The target is 7,8-dihydroneopterin aldolase from Bacteroidota, and the binder is a nanobody (VHH).

Target sequence: MQITIKLKKMRFYAYHGLLPQERITGNNFVVEIIFTADVARSLESDNVDDTINYAAVYNLVKAEMAKPSRLLEHVAGRIFSKIKASFPEITSLKVALAKLNPPVGGEVDASEVIITDNGHPQL
Starting binder sequence: EVQLVESGGGLVQTGDSLRLSCAASGSVSDENLMAWFRQAPGKQRELVARVGIADRTYYADFAKVRFTISRDTAKQTVYLQMSSLRPEDTAVYYCAVWIYLRDYWGQGTQVTVSS

Structure prediction before any mutation:
């Protein structure tokens, strides 16, 4: 049995951006992580060692968000890669990274990059 | 850039043990996710085992008892120790590594288990 876990709308103030002003003044970002893992034993054992520590996932995301990048997909890629390498029991992973109120010259609520393996490299 | 070369495959009998090796060239470290996959004739490629950061491992159900993945970072090599081999383990075994968002695959090594 596989379990899907979601870390919803993790909020960060960070300095990612192609425009130099963005890397100086910063922007608000929202990260959402959705993963499926084989942790069915935790449903019966009630043992933290049988599940993925979602606080560890949060801290991993926080660490990567603290490292500025020019492109959102680069940041999202770092988060994706680090989670996959840190938790080999994850069978599918989706990373959504949104920049709120992006400086695109118009009224846009967010620009969002979504990376998913969807089992792609393993099938 | 990164190349993976599997070795150690061959023809063995039911009940035998076999150790596969995967030598990596290029920038591979203990921070990279590495894996073994296998593909039997007429079947889809399937995960056997993964090893990640801090040598954390994950095994497919069929591999949990009989197979062990390990890594020697100094030699840039990942191993698959297989024991109690069965005819259904006959497949081409592939090594893979994830570096950033890119996956690299070896050409595979054939394992054939006779009854």
């Amino acid at each position: 049995m596989q379990i899907t876990i979601k870390l919803k709308k993790m909020r960060f103030y960070a300095y990612h951006g192609l425009l130099p002003q963005e890397r100086i003044t910063g922007n608000n970002f929202v990260v959402e992580i959705i993963f499926t893992a084989d942790v069915a034993r935790s449903l019966e054992s009630d043992n933290v060692d049988d599940t993925i520590n979602y606080a560890a996932v949060y801290n991993l995301v926080k660490a990567e968000m603290a490292k500025p990048s020019r492109l959102l997909e680069h940041v999202a890629g770092r988060i994706f890669s680090k989670i996959k390498a840190s938790f080999p029991e994850i069978t599918s992973l989706k990373v959504a990274l949104a920049k709120l109120n992006p400086p695109v010259g118009g009224e846009v609520d967010a620009s969002e990059v979504i990376i998913t393996d969807n089992g792609h490299p393993q099938l | 850039e990164v190349q993976l070369v599997e070795s150690g495959g061959g023809l063995v009998q039911t009940g035998d043990s076999l150790r596969l090796s995967c030598a990596a060239s290029g920038s591979v470290s203990d921070e990279n996710l590495m894996a073994w996959f296998r593909q039997a004739p007429g079947k889809q490629r399937e995960l056997v085992a993964r090893v990640g950061i801090a040598d954390r491992t994950y095994y497919a159900d069929f591999a949990k008892v009989r197979f062990t993945i390990s890594r020697d970072t100094a030699k840039q090599t990942v191993y698959l120790q297989m024991s109690s081999l069965r005819p259904e383990d006959t497949a081409v075994y592939y090594c893979a590594v994830w570096i950033y968002l890119r996956d690299y695959w070896g050409q595979g090594t054939q394992v054939t288990v006779s009854s």

Structures and outcomes here are all computed: each result is a predicted shift in binding, and none has been measured.

## Candidate 1: R56L and T57F

The baseline is the starting design. Both changes fall in the binder's CDR2. Arg56 packs on the target's Pro88, forms a salt bridge with Glu89 and hydrogen-bonds through its side chain to the backbone of Ser86. Thr57 only grazes Pro88.

The pair is computed to be strongly unfavorable, and the baseline stays. The model finds no reliable placement for this variant, so there are no new contacts to read. Leucine has no charge to pair with Glu89, which may be part of the reason; the share due to Phe57 is unknown.

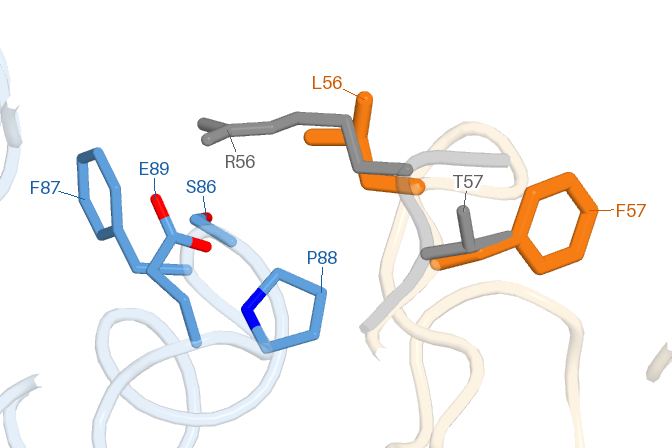
R56L and T57F, with the old side chains in gray, the new ones in orange and the target's Ser86, Phe87, Pro88 and Glu89 in blue. Only one of the repeated predictions is pictured each time, with dashes for its possible hydrogen bonds; a bond that most other predictions lack is treated as absent in the text.

## Candidate 2: G52Y and Y100W

Gly52, in CDR2, lies lightly against the target's Ala85 and Pro88. Tyr100, in CDR3, packs on His74, Gly77 and Arg78. Its side chain hydrogen-bonds to the backbone of His74, and its own backbone bonds to Ser81.

The calculation disfavors this candidate by a wide margin, so the baseline is unchanged. Again the pose is too uncertain to show what replaces the old contacts. Both new side chains are larger than the old ones, and crowding is a plausible cause, but the two changes can't be separated.

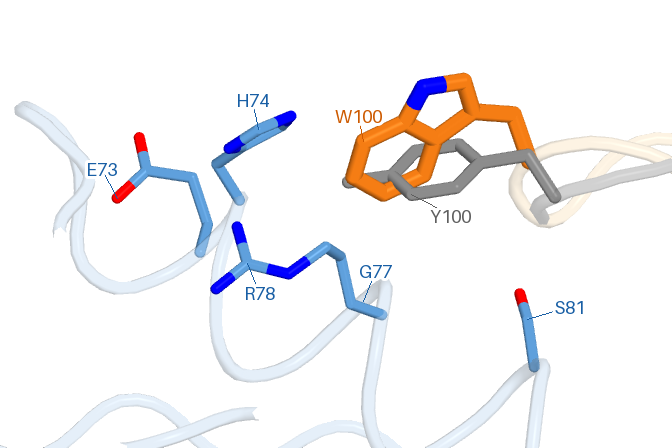
Y100W, shown with the target's Glu73, His74, Gly77, Arg78 and Ser81.

## Candidate 3: L33S and L101D

Leu33, in CDR1, packs on the target's Ala85 and Pro88. Leu101, in CDR3, sits against Gly77, Phe80 and Ile115. Both changes replace a greasy side chain, one with a small polar group and the other with a negative charge.

The modelled interaction gets much weaker, and the baseline holds. No dependable pose comes with it. A likely reason is that polar and charged groups are poor substitutes beside such nonpolar neighbors.

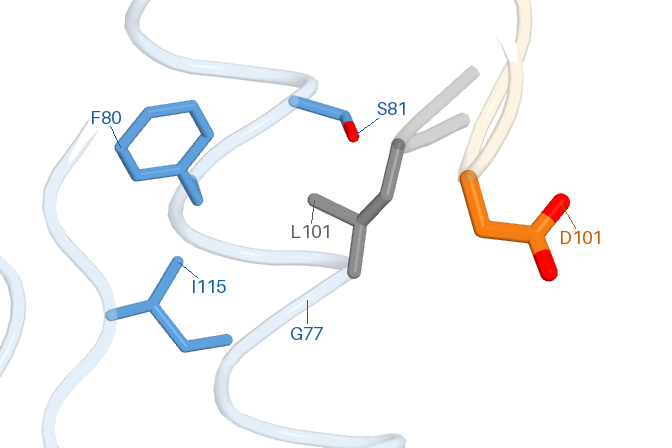
L101D, with the variant laid onto the earlier design's pose, near the target's Gly77, Phe80, Ser81 and Ile115.

## Candidate 4: I53H and R56V

Ile53, in CDR2, packs on the target's Lys82, Ala85 and Ser86, and its backbone pairs with that of Ala85. Arg56 has the same role as before: the salt bridge to Glu89, packing on Pro88 and the bond to the Ser86 backbone.

This candidate is predicted to bind far worse and isn't carried forward. Its placement can't be trusted, so the new contacts remain unknown. Valine, like leucine, can't supply the positive charge that faces Glu89; histidine's contribution is not isolated.

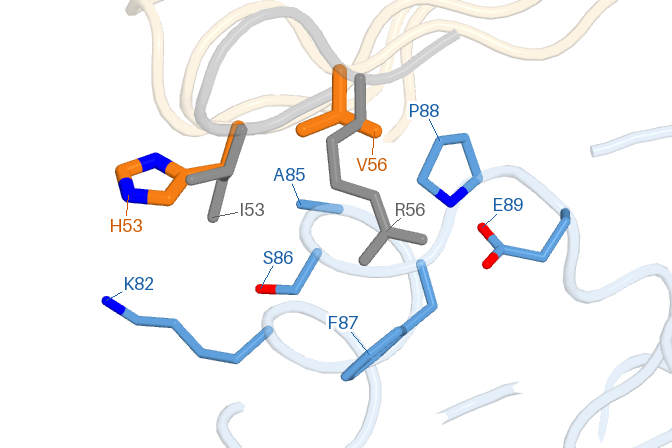
I53H and R56V, with the target's Lys82, Ala85, Ser86, Phe87, Pro88 and Glu89.

## Candidate 5: R56F and D103Y

Arg56 changes once more, this time to an aromatic residue, giving up a side chain that touches the target's Ser86, Pro88 and Glu89. Asp103, in CDR3, makes only slight contact with Pro121.

The result is computed to be heavily unfavorable, and the baseline remains. The model settles on no clear arrangement. Phenylalanine could in principle pack on Pro88, but it can't form the salt bridge, which may matter more.

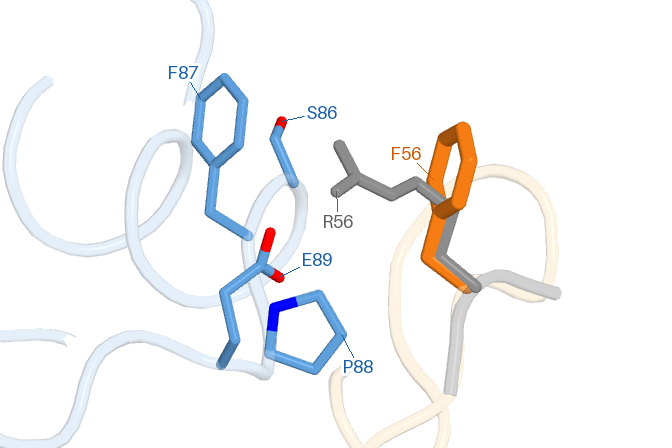
R56F, with the variant laid onto the earlier design's pose, beside the target's Ser86, Phe87, Pro88 and Glu89.

## Candidate 6: Y58W and L101Y

Tyr58, in CDR2, packs on the target's Asp38, Pro88 and Glu89 and hydrogen-bonds to Asp38. Leu101 occupies its nonpolar spot by Gly77, Phe80 and Ile115. Each change brings in a bulkier aromatic side chain.

Far weaker binding is predicted, and the baseline is kept. With no credible pose to inspect, the added bulk at either position can only be suspected.

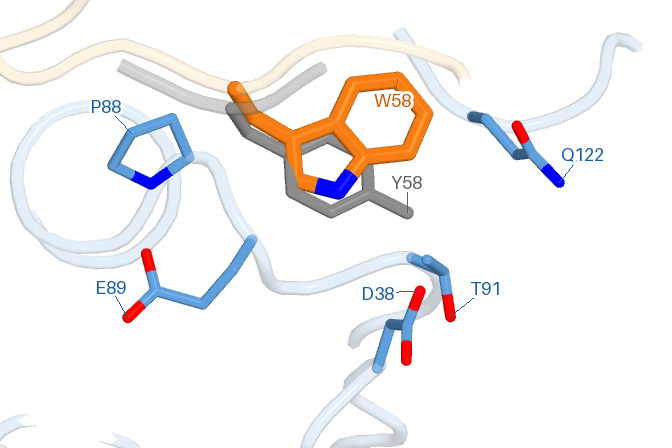
Y58W, with the target's Asp38, Pro88, Glu89, Thr91 and Gln122.

## Candidate 7: L33M and Y58N

Leu33 packs on the target's Ala85 and Pro88; Tyr58 touches Asp38, Pro88 and Glu89, with a hydrogen bond to Asp38.

The calculation neither favors nor disfavors the pair, so the baseline stays. Met33 keeps both of leucine's contacts and adds Leu123. Asn58 still packs on Pro88 and Glu89 but loses Asp38. Nearby, Arg56 picks up Phe87 and drops its bond to Ser86, while Arg50 loses one to the backbone of Ile90. Gains and losses may simply offset each other.

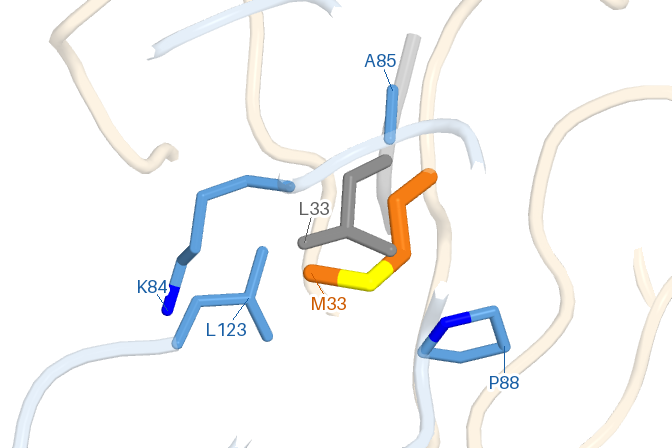
L33M, with the target's Lys84, Ala85, Pro88 and Leu123.

## Candidate 8: L101V and D103Y

Leu101 packs on the target's Gly77, Phe80 and Ile115, and Asp103 grazes Pro121.

This candidate comes out about level with the baseline, which is retained. Val101 holds on to Ile115 alone, and Tyr103 now brushes Lys84. Tyr58 loses its contact with Asp38, whereas Trp98 gains Ser81 and Tyr100 gains a side-chain hydrogen bond to the backbone of Glu73. Valine is smaller than leucine but still nonpolar, which may be why its shorter reach is tolerated.

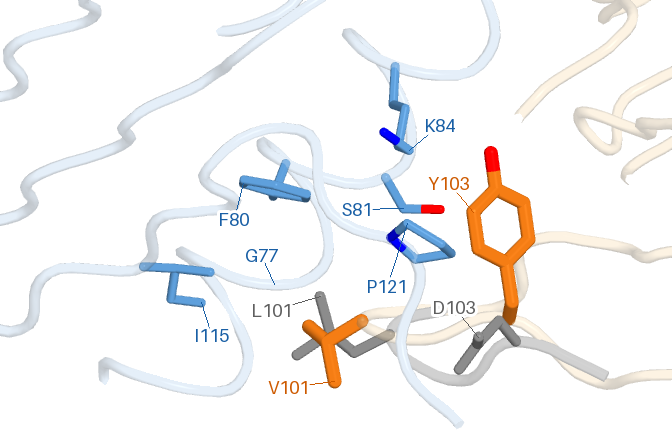
L101V and D103Y, with the target's Gly77, Phe80, Ser81, Lys84, Ile115 and Pro121.

## Candidate 9: Y58F and W98D

Y58F removes only the hydroxyl of a residue that bonds to the target's Asp38 and packs on Pro88 and Glu89. Trp98, in CDR3, packs on Gln122.

No real difference is predicted, and the baseline is unchanged. Phe58 keeps Pro88 and Glu89 but not Asp38. Asp98 moves from Gln122 to Leu123, where Asp103 joins it, and the backbone bond from Tyr100 to Ser81 disappears. With its ring intact, phenylalanine can still pack, so the bond to Asp38 may be worth little here.

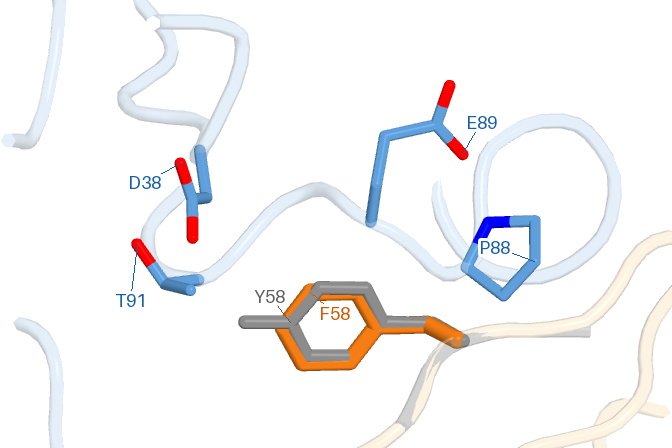
Y58F, with the target's Asp38, Pro88, Glu89 and Thr91.

## Candidate 10: I53L and L101F

Both changes swap one nonpolar residue for another. Ile53 packs on the target's Lys82, Ala85 and Ser86 and pairs by backbone with Ala85; Leu101 packs on Gly77, Phe80 and Ile115.

Even so, the calculation strongly disfavors the pair, and the baseline stands. The model offers no convincing pose, and the old contacts alone don't explain so large a drop. Shape may matter at one or both positions.

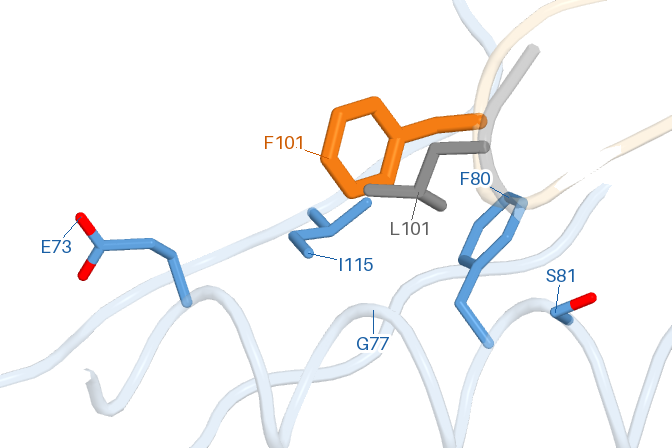
L101F, with the target's Glu73, Gly77, Phe80, Ser81 and Ile115.

## Candidate 11: A54K and W98Q

Ala54, in CDR2, has no steady contact with the target. Trp98 packs on Gln122.

This candidate is predicted to bind better and becomes the new baseline. Lys54 still has no steady contact. Gln98 packs on Leu123, and so now do Asp103 and Trp105; Arg56 gains Phe87 while losing its bond to the Ser86 backbone. A smaller side chain at 98 may leave room for its neighbors around Leu123, though the contacts don't show how much either change contributes.

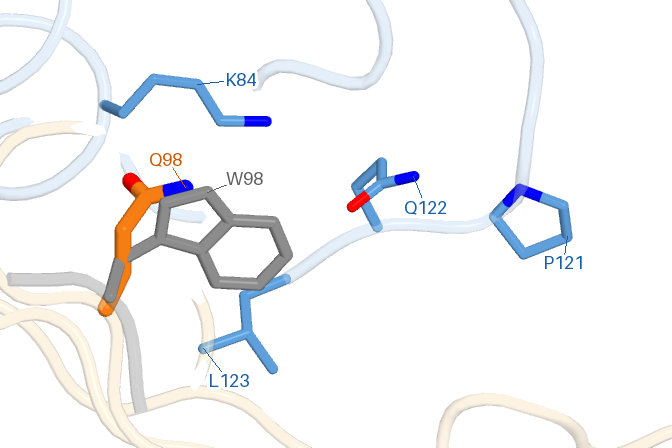
W98Q, with the target's Lys84, Pro121, Gln122 and Leu123.

## Candidate 12: Q98L and D103E

In the new baseline, Gln98 and Asp103 both pack on the target's Leu123. One change makes position 98 nonpolar; the other lengthens the acid at 103 without altering its charge.

The modelled interaction gets stronger again, and this candidate takes over as the baseline. Leu98 packs on Lys84 instead. Glu103 keeps Leu123, adds Pro121 and hydrogen-bonds through its side chain to the backbone of Gln122 and Leu123. Glutamate's extra length probably accounts for these added contacts, but the gain in predicted binding belongs to the pair.

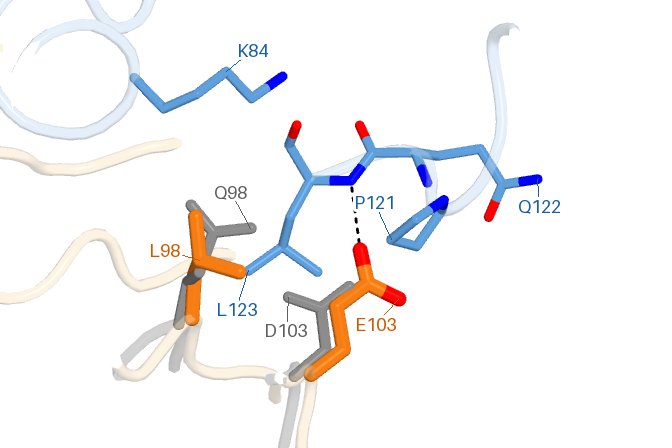
D103E and Q98L, with the target's Lys84, Pro121, Gln122 and Leu123.

## Candidate 13: I53M and Y100E

Ile53 retains its packing on the target's Lys82, Ala85 and Ser86 and its backbone pairing with Ala85. Tyr100 packs on Gly77 and Arg78 and bonds to the backbone of His74.

The pair is computed to be unfavorable, so the baseline stays. Met53 keeps both its pairing and its packing with Ala85 but loses Lys82 and Ser86. Glu100 is left with a backbone bond to Ser81, and Glu103 loses Pro121 and its bond to Gln122. The missing aromatic ring at 100 is a likely factor, with methionine a possible second.

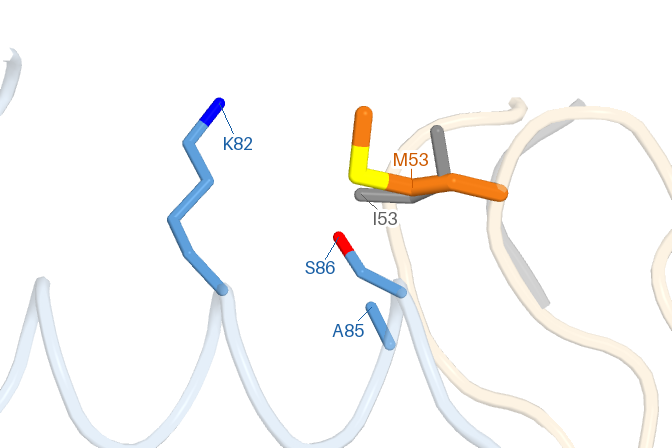
I53M, with the target's Lys82, Ala85 and Ser86.

## Candidate 14: Y100F and E103D

Y100F takes away the hydroxyl of the residue that bonds to the target's His74 backbone and packs on Gly77 and Arg78. E103D shortens the side chain that reaches Pro121, Gln122 and Leu123.

Predicted binding is essentially unchanged, and the baseline is not replaced. Phe100 packs on His74, Gly77 and Arg78 without the hydrogen bond. Asp103 keeps only Leu123, while Leu101 gains Ile115. The retained ring may be what keeps position 100 working.

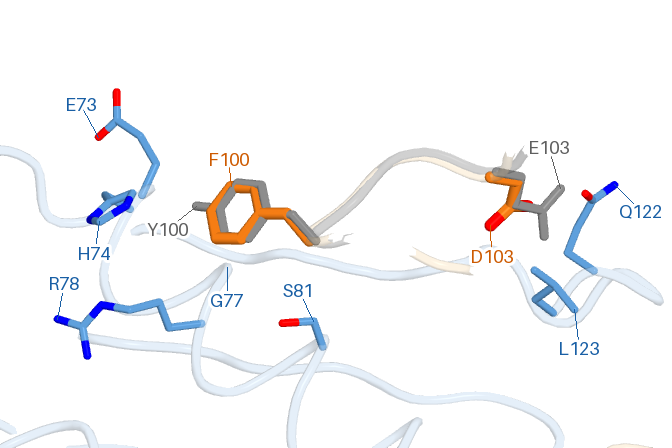
Y100F and E103D, with the target's Glu73, His74, Gly77, Arg78, Ser81, Gln122 and Leu123.

## Candidate 15: L33I and R56W

In the baseline, Leu33 packs on the target's Lys84, Ala85, Pro88 and Leu123. Arg56 packs on Phe87 and Pro88 and holds the salt bridge to Glu89.

The calculation disfavors this candidate by a large margin, leaving the baseline in place. Ile33 keeps only Ala85 and Pro88. Trp56 packs on Ser86 and Pro88, and the salt bridge is gone. The lost charge pairing is the clearest candidate for a cause, though the weaker contacts at 33 may add to it.

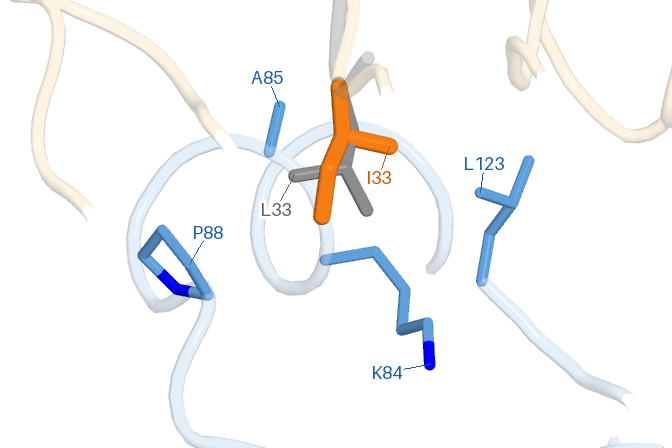
L33I, with the target's Lys84, Ala85, Pro88 and Leu123.

## Candidate 16: A35G and I53F

Ala35, in CDR1, just reaches the target's Leu123. Ile53 packs on Lys82, Ala85 and Ser86 and pairs with the Ala85 backbone.

The two designs are predicted to bind about equally, so the baseline remains. Gly35 grazes Leu123 as before. Phe53 keeps the backbone pairing but loses the side-chain packing. Elsewhere, Leu98 gains Pro121, and Glu103 and Trp105 pack on Gln122, which may make up for the loss.

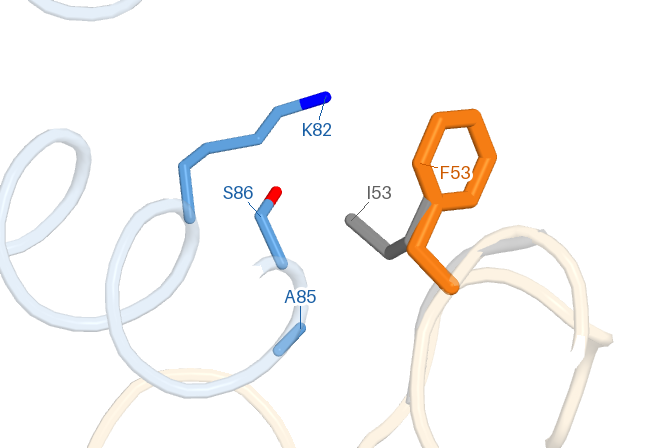
I53F, with the target's Lys82, Ala85 and Ser86.

## Candidate 17: I53M and L98Y

Ile53 again becomes methionine, now alongside a change at Leu98, which packs on the target's Lys84.

Weaker binding is predicted, and the baseline is kept. Met53 holds Ala85 and Ser86 but not Lys82. Tyr98 spreads over Phe80, Ser81, Lys84 and Leu123. Meanwhile Glu31 loses its salt bridge with Lys82, Leu33 loses Lys84 and Glu103 loses Pro121. Losing the opposite-charge pair may outweigh what tyrosine gains.

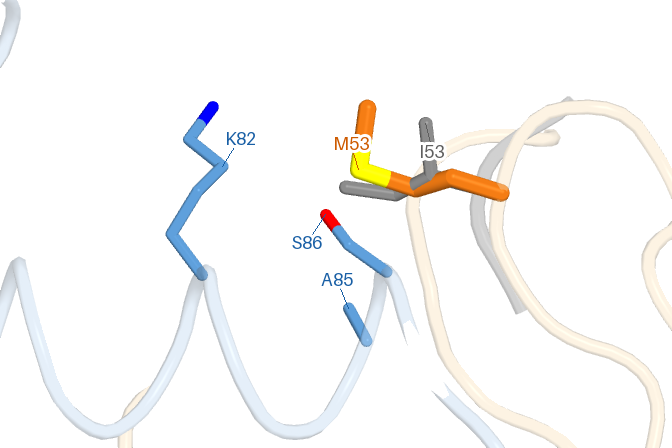
I53M, with the target's Lys82, Ala85 and Ser86.

## Candidate 18: R56M and Y58V

Arg56 packs on the target's Phe87 and Pro88 and pairs with Glu89. Tyr58 packs on Asp38, Pro88 and Glu89 and bonds to Asp38.

The candidate is computed to be markedly unfavorable, and the baseline stands. Met56 keeps only Pro88. Val58 retains Pro88 and Glu89 but not Asp38, and Arg50 loses its bond to the Ile90 backbone. Since other changes at 58 lose Asp38 at little predicted cost, the missing charge at 56 is the likelier problem.

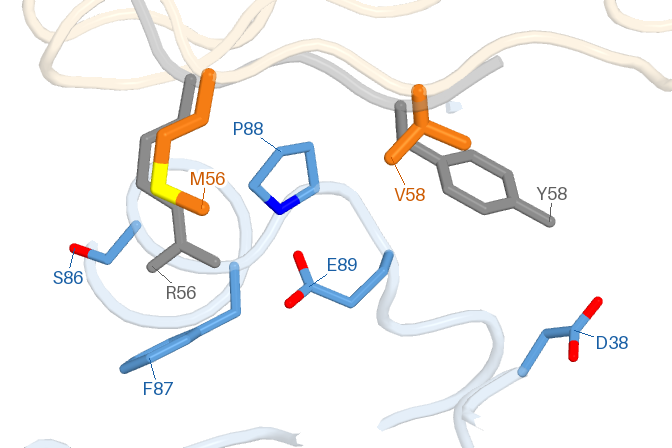
Y58V and R56M, with the target's Asp38, Ser86, Phe87, Pro88 and Glu89.

## The final design

The best design overall is candidate 12, which carries A54K, W98L and D103E relative to the start. It is predicted to bind far better than the starting design, with moderate confidence in the modelled interface.

Final binder sequence: EVQLVESGGGLVQTGDSLRLSCAASGSVSDENLMAWFRQAPGKQRELVARVGIKDRTYYADFAKVRFTISRDTAKQTVYLQMSSLRPEDTAVYYCAVLIYLREYWGQGTQVTVSS

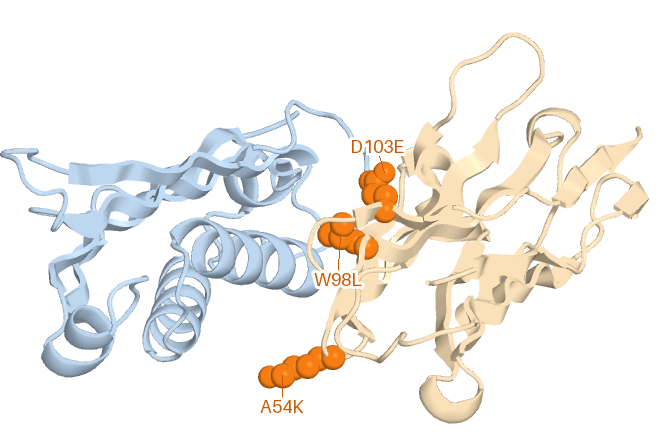
The whole final complex, with the target in pale blue, the binder in pale orange and the side chains that differ from the start as orange spheres.

## What this target wants from a binder

The predictions favor a long, positively charged side chain at position 56, facing the target's Glu89 beside Pro88. Every replacement tried there, whether aliphatic or aromatic, falls in a heavily disfavored pair.

Position 100 favors an aromatic ring of moderate size against Gly77 and Arg78: phenylalanine holds level, while glutamate and tryptophan appear in losing pairs. Position 58 is more forgiving. Its bond to Asp38 seems dispensable, but packing on Pro88 and Glu89 is worth keeping.

Positions 33 and 101 call for nonpolar side chains. Leucine suits both, with methionine tolerated at 33 and valine at 101; polar, charged or bulkier replacements at these sites appear only in poor pairs. At 53, isoleucine remains the safest choice. Phenylalanine holds level, but methionine is in a losing pair both times.

Around Lys84 and the Pro121 to Leu123 stretch, the predictions favor leucine at 98 and an acid at 103. Glutamate reaches further than aspartate, though its separate benefit is unproven.

What to avoid is giving up the charge at 56, putting polar groups into the greasy contacts, or judging a side chain only by how much it touches. Most changes were tested in pairs, so these preferences for single positions remain tentative.